# Shaping a helical minibinder against a bacterial methyltransferase

The target was a bacterial methyltransferase, or possibly one domain of it. Its binding site combined helical surface with neighbouring loops, and the binder was a 63-residue miniprotein with two helices.

Target sequence: MGSDSLYQAIWAVVATVPPGWVTTYGEVARRLERCGSRQVGYALSALEAGSDIPWHRVVNRLGEISPRSQGDDHHQRERLEEEGVLFDGRGRIDLERYRWELGWESGRGERR

Starting binder: QNELRRAIRLFIKLNKEFMKAMRRARGSPKDRRIRRRFYKRFRRAEKIFMRALRRHEARRRRR

Predicted complex (target, then binder):
């Protein structure tokens, strides 16, 4: 069945984000042209808690961690802090400082 | 396809190597050098991944 190809593509894009950096649901969705931010959220929610996919590096456009982090995955903030990501007094991440440029979109840097 | 799964495994492996190196170098002058080397490896892996992703997406558009 080919339906898991979208989730696999979402997971692959998320896997490209290195430790100490974050991305947003919207940026992941833009790389694929065929999904929105909610579908990215659904794909990440489908991961097992012990998954090696770095879902903890995906935050919303305000730099806020997922509401899902309030369940048994409360560790999203702790994992990001261990990687060197700082939160402000409102619990937000400064996206100007910590957002990883997904390479094939802008990080090509090469124009021809 | 297996291309996406291979890409995921590659990045997970790179991620684990990076985390291990960061933990060992934590608080040392080597931290900046280690991060720079791994970021280059991540960028190279992204180029390989971009080819696989584009091929996969083109196939889906064909049917």
């Amino acid at each position: 069945m080919g339906s898991d190809s979208l989730y696999q593509a979402i997971w692959a894009v998320v896997a490209t984000v290195p430790p100490g950096w974050v991305t947003t649901y919207g940026e992941v969705a833009r790389r694929l042209e065929r999904c929105g931010s909610r579908q990215v959220g659904y794909a990440l929610s489908a991961l097992e808690a012990g998954s090696d996919i770095p879902w903890h590096r995906v935050v919303n456009r305000l730099g806020e961690i997922s509401p899902r982090s309030q369940g048994d995955d409360h560790h999203q903030r702790e994992r990001l802090e261990e990687e060197g990501v700082l939160f402000d007094g409102r619990g937000r991440i400064d996206l100007e400082r910590y957002r990883w440029e997904l390479g094939w979109e802008s990080g090509r840097g090469e124009r021809r | 396809q297996n291309e996406l799964r291979r890409a995921i495994r590659l990045f997970i492996k790179l991620n684990k190597e990076f985390m291990k190196a960061m933990r060992r170098a934590r608080g040392s002058p080597k931290d900046r050098r280690i991060r720079r080397r791994f970021y280059k490896r991540f960028r190279r892996a992204e180029k390989i991944f971009m080819r696989a992703l584009r091929r996969h997406e083109a196939r889906r558009r064909r049917r």

All structures and changes in binding came from computation, not experiment. A script chose the mutations and applied them to the working design, the best binder so far, which also served as the comparison.

## 1. Y39→I/F42→G

This pair, both in binder helix 2, was predicted to be neutral. Y39 had rested on target P18 and W21, hydrogen-bonding to the latter. Isoleucine lost the bond but kept both neighbours and reached W100. Glycine gave up the contacts of F42 with target T16, P18 and P19. New hydrogen bonds from binder N15 to the target backbone may have compensated. The starting binder remained the working design.

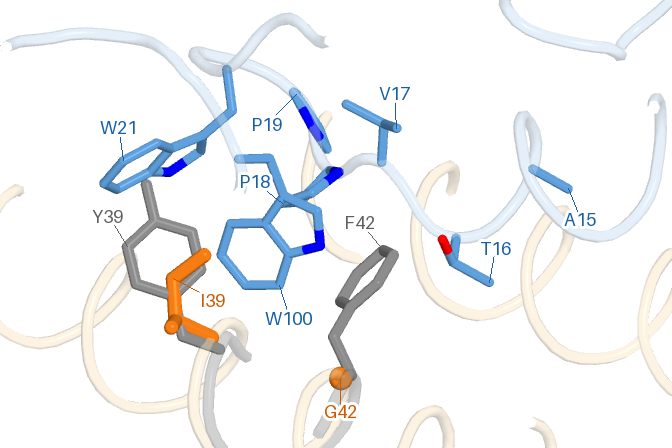
Y39→I/F42→G near target T16, P18, P19, W21 and W100, with old side chains gray, new ones orange and target residues blue. Throughout, dashed lines are the polar contacts of just the one model drawn; the text follows the consensus of the predictions, so the two can differ.

## 2. K16→E/Y39→L/R61→L

The design came out far behind in the prediction and was dropped. No reliable binding arrangement emerged, so only the old contacts offered clues. Binder K16 and R61 had formed salt bridges with target D52 and E33. Both positive charges disappeared, and glutamate could have repelled D52. Leucine at 39 also lacked the hydroxyl that had bonded to target W21.

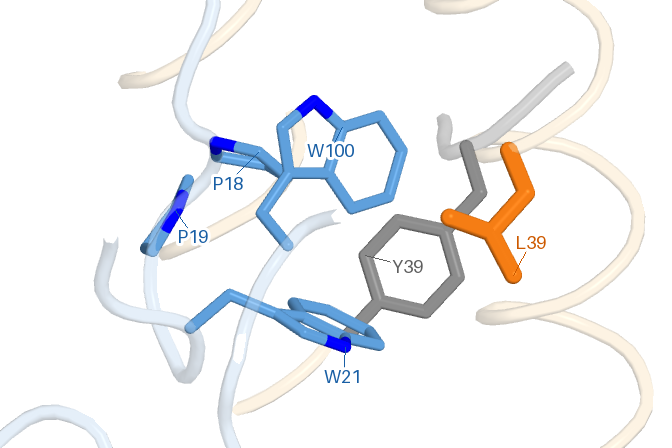
Y39→L beside target P18, P19, W21 and W100.

## 3. M22→Q/Y39→F

The modelled interaction got weaker, and the pair was discarded. In helix 1, methionine had touched target P19, whereas the more polar glutamine found no stable partner. Phenylalanine at 39 kept target P18 and gained W100 but lost W21 altogether. Since design 1 had tolerated losing the hydrogen bond, reduced packing around this proline-rich loop seemed the likelier cause.

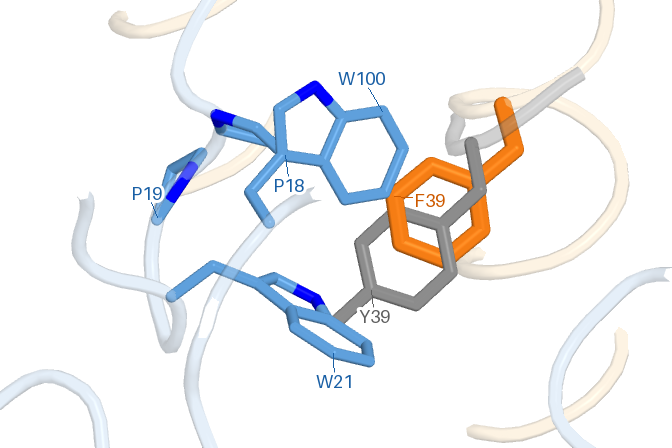
Y39→F with target P18, P19, W21 and W100.

## 4. F11→V/E46→K

These mutations were predicted to be strongly deleterious and were not kept. The binder could not be placed with confidence. Its F11, in helix 1, had covered target A15 and T16, which the shorter valine might not reach. E46, in helix 2, had lain against target G103, and lysine reversed its charge. Either change could have been responsible.

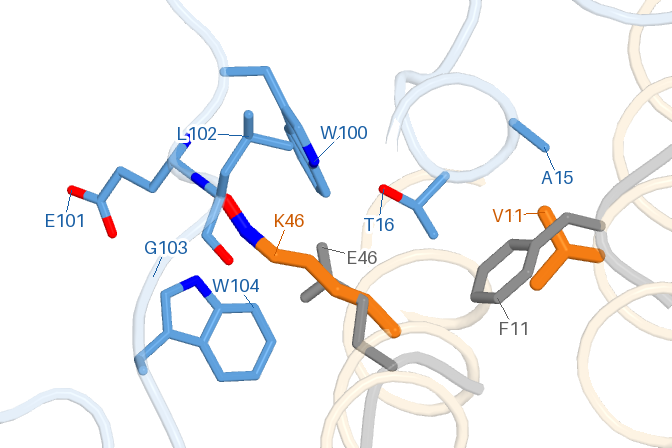
F11→V/E46→K around target A15, T16 and the W100–W104 loop.

## 5. R5→A/F49→T

This design came out behind in the prediction and was set aside. Alanine removed the salt bridge from binder R5 to target D4. In helix 2, F49 had spanned target A12, V13 and T16, but the small, polar threonine reached only T16. The binder shifted, and its Y39 lost the bond to target W21. New packing elsewhere apparently could not make up the difference.

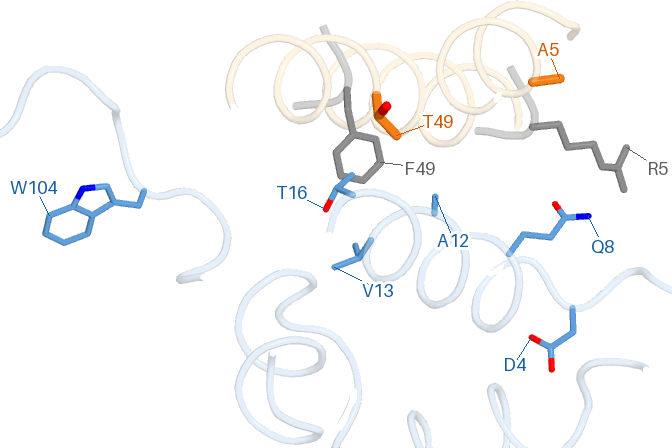
R5→A/F49→T near target D4, A12, V13 and T16.

## 6. R5→Y/F49→L

The modelled interaction became much weaker, so the working design stood. Tyrosine at 5 also gave up the bridge to target D4 without finding another partner. Leucine at 49 held target A12 and T16 but missed V13, while binder L4 and I8 lost target A9 and W11. Hydrophobicity alone seemed insufficient at 49, although the two mutations could not be separated.

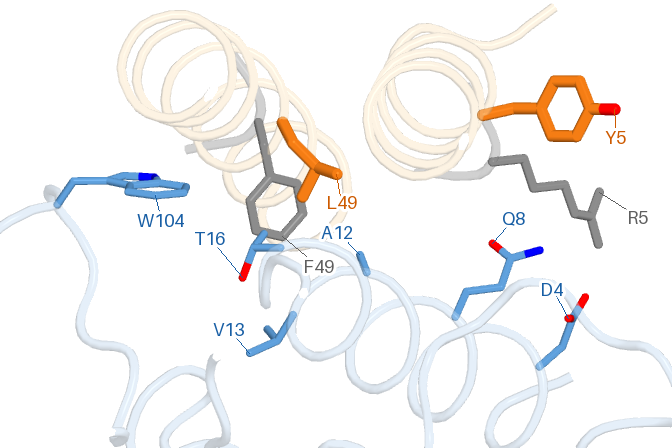
R5→Y/F49→L near target D4, A12, V13 and T16.

## 7. F11→V/M22→R/L53→A

The prediction put this design far behind, and it was abandoned. There was no dependable complex to inspect. Binder F11, M22 and L53 had made nonpolar contacts with target A15 and T16, P19, and L32, respectively. Two side chains shrank and one became charged, plausibly loosening both helices. F11→V had now accompanied two large predicted losses, though never on its own.

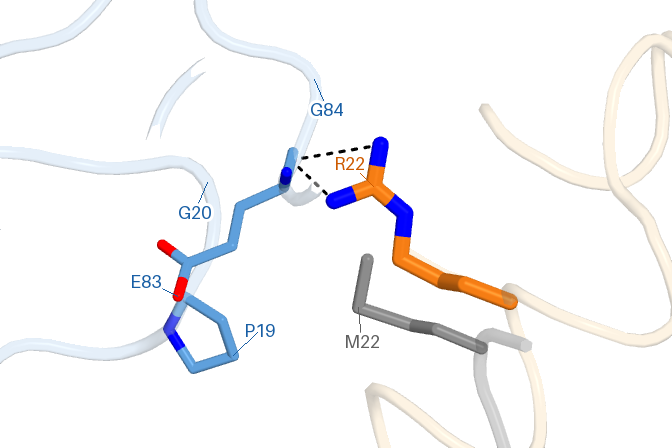
M22→R beside target P19, G20, E83 and G84.

## 8. M22→K/R43→I/M50→P

Predicted binding stayed about level, and the mutations were not adopted. Lysine at 22 left target P19 and only grazed E82, while binder F38 picked up P18 and P19. Isoleucine at 43 leaned on target W100 as arginine had, suggesting that this contact needed no charge. M50 had only brushed target R31, and proline touched W104 instead, though it is usually a poor helix former.

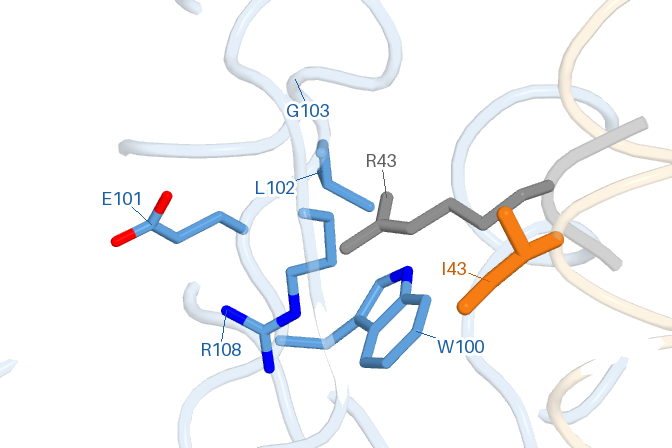
R43→I beside target W100–G103 and R108.

## 9. Y39→A/F49→L

The pair was predicted to be deleterious and went no further. Alanine surrendered the tyrosine's hold on target P18 and W21, making only faint contact with W104. Leucine at 49 again missed target V13. The binder moved, and its N15 lost a hydrogen bond to target R57. Shrinking two aromatic residues probably left helix 2 less well seated.

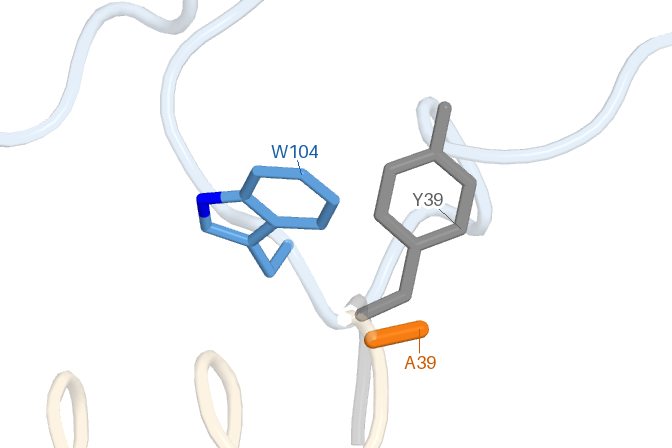
Y39→A near target W104, with the old binder superimposed on the new pose.

## 10. I12→L/R60→E

This design came out ahead in the prediction and became the working design. In helix 1, isoleucine had touched target D52, and leucine, which branches farther from the backbone, reached I53 as well. Near the end of helix 2, R60 had sat close to the similarly charged target R34. Glutamate kept that contact, removed the likely repulsion and hydrogen-bonded to target S5. Both mutations offered plausible gains.

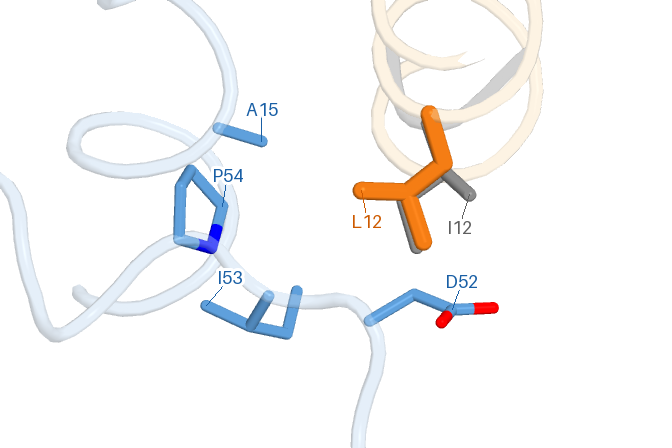
I12→L among target A15, D52, I53 and P54.

## 11. F42→A/E46→H

The modelled interaction weakened, and neither mutation was retained. Alanine lost the ring's contacts with target T16, P18 and P19. At 46, histidine moved the packing and backbone hydrogen bond from target G103 to L102. Binder R23 and R43 also lost polar links to target E82 and E101. Design 1 had tolerated glycine at 42, so the missing ring was not a sufficient explanation.

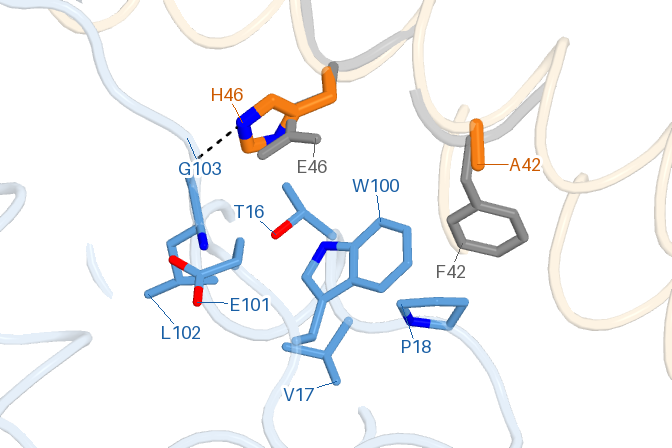
F42→A/E46→H between target T16–P18 and W100–G103.

## 12. E46→Q/M50→F

These mutations were predicted to be beneficial and entered the working design. E46 had bonded to the backbone of target G103. Glutamine, whose amide can both donate and accept hydrogen bonds, instead engaged W100 and the backbone of E101. M50 had been touching target G103 and W104, and phenylalanine added V13, R31 and L102. Its broad ring appeared to fill the space between the target's helices and loop, though the credit remained shared.

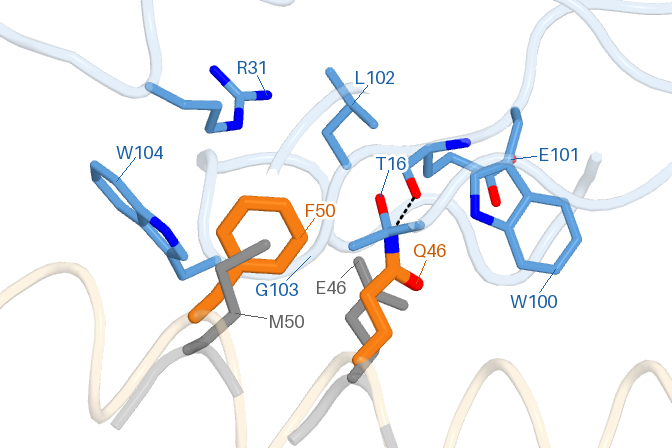
E46→Q/M50→F with target T16, R31 and W100–W104.

## 13. N15→S/F18→M/R54→I

The modelled interaction got stronger, and all three mutations were carried forward. In helix 1, serine kept the asparagine's hydrogen bond to target R57 but left P19. Methionine at 18 held target P19 and released P18. Position 54 remained at the fringe of target W104. These contacts did not explain the gain. Subtle reseating may have helped, since binder K16, M19 and F42 gained packing against target D52, E82 and W100, respectively.

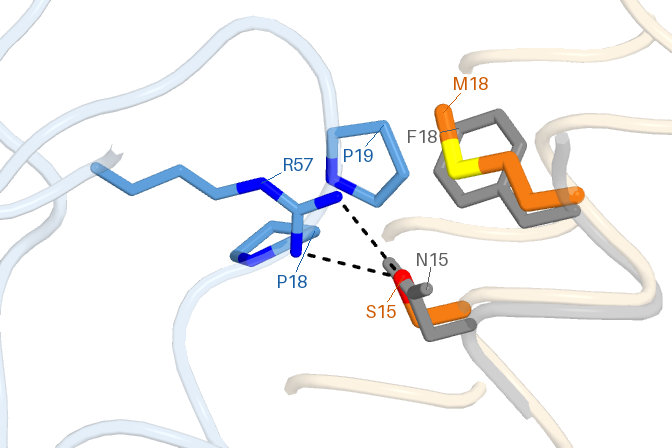
N15→S/F18→M beside target P18, P19 and R57.

## 14. Q1→N/L10→A/M19→V

The prediction showed little change, so the working design was kept. The previously unengaged first residue made a backbone hydrogen bond to target Q8, while position 10 had no lasting contact either way. Valine at 19 retained target P19 but lost methionine's reach to E82 and E83, and binder R23 lost its bridge to E82. Those acidic contacts seemed dispensable here.

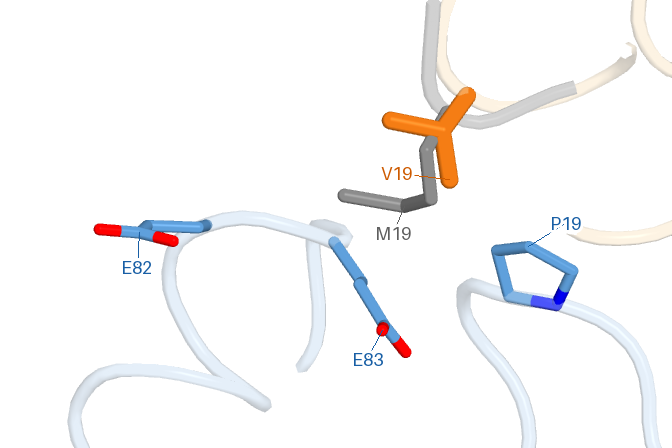
M19→V near target P19, E82 and E83.

## 15. K16→R/I54→R

This pair was predicted to be neutral and was not taken up. Arginine at 16 preserved the salt bridge to target D52, though not lysine's packing, suggesting that either positive side chain could serve. Restoring arginine at 54 turned a glancing touch on target W104 into fuller contact, with no net predicted benefit.

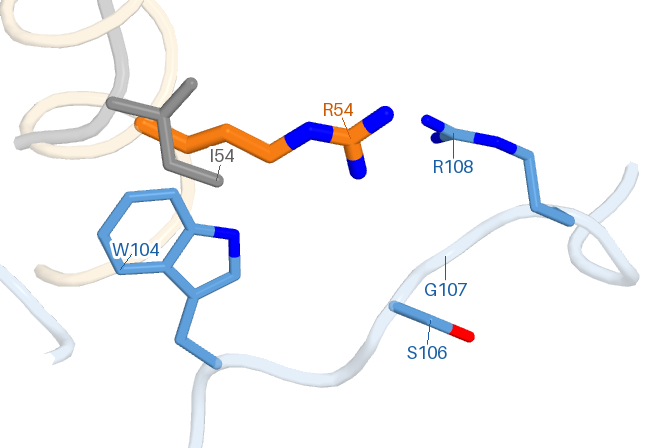
I54→R beside target W104 and S106–R108.

## 16. L4→I/S15→N/I54→R

The design came out roughly even in the prediction, leaving the working design unchanged. Isoleucine at 4 covered target Q8 and A9 as leucine had. Asparagine at 15 kept the bond to target R57, and arginine at 54 moved from target W104 to S106. Reversing two mutations from design 13 thus cost little, which pointed to F18→M as the source of that gain without testing it alone.

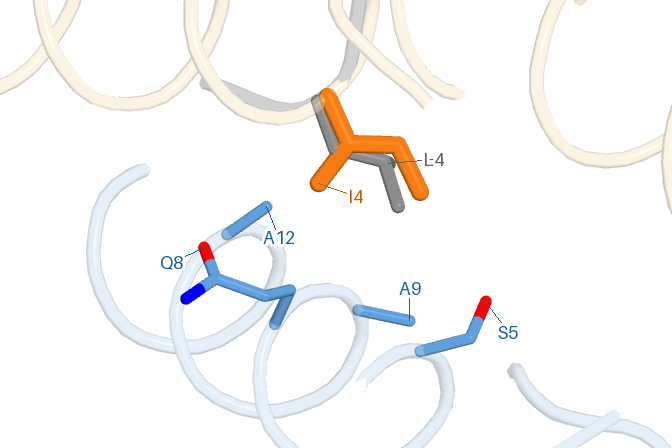
L4→I against target S5, Q8, A9 and A12.

## 17. R23→K/F50→M/L53→Y

This combination fell behind in the prediction and was rejected. Lysine at 23 did not maintain the bridge to target E82. Methionine at 50 kept target R31 and touched W104 but lost V13, T16, L102 and G103. Tyrosine at 53 added target A9 to the existing L32 contact. Because design 14 had tolerated losing the same bridge, removal of the F50 ring was the stronger suspect.

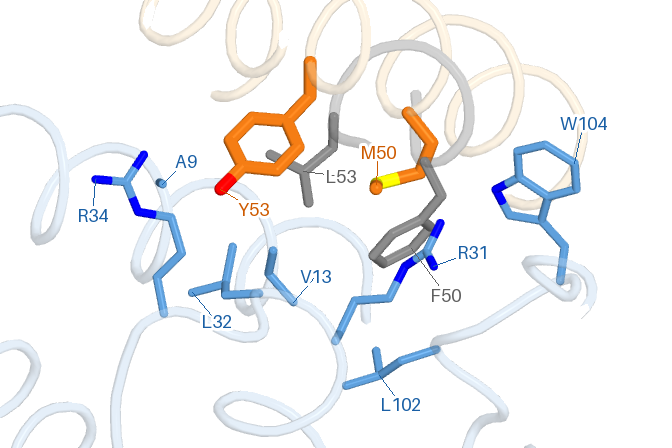
F50→M/L53→Y among target A9, V13, R31, L32, L102 and W104.

## What the predictions favored

Design 13 was the best overall, far ahead of the start in predicted binding and with a confidently modelled interface. It carried I12→L/N15→S/F18→M/E46→Q/M50→F/R54→I/R60→E.

Final binder: QNELRRAIRLFLKLSKEMMKAMRRARGSPKDRRIRRRFYKRFRRAQKIFFRALIRHEARERRR

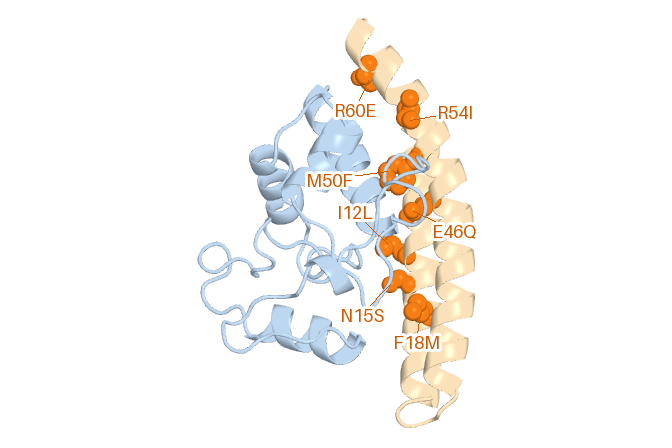
The final complex, with the target pale blue, the binder pale orange and side chains that differ from the start as orange spheres.

Mutations always came in groups, so preferences at single positions remained inferences. The predictions favored broad aromatic side chains at binder positions 11, 49 and 50, covering the target helix from A12 to T16. Around target P18, P19, W21 and W100, they favored bulk at binder 39, with Y39 and F42 retained, although isoleucine paired with glycine was tolerated. Binder L12, M18 and L53 supplied nonpolar contacts with target I53, P19 and L32.

Among polar residues, the models favored glutamine at binder 46 for target W100 and E101, serine or asparagine at 15 for target R57, a positive charge at 16 facing target D52, and glutamate at 60 near target R34. Binder positions 43 and 54 appeared more forgiving. The predictions argued against shrinking binder 11, 49 or 50, stripping the positive charges that faced target D4, D52 and E33, and placing like charges together across the interface.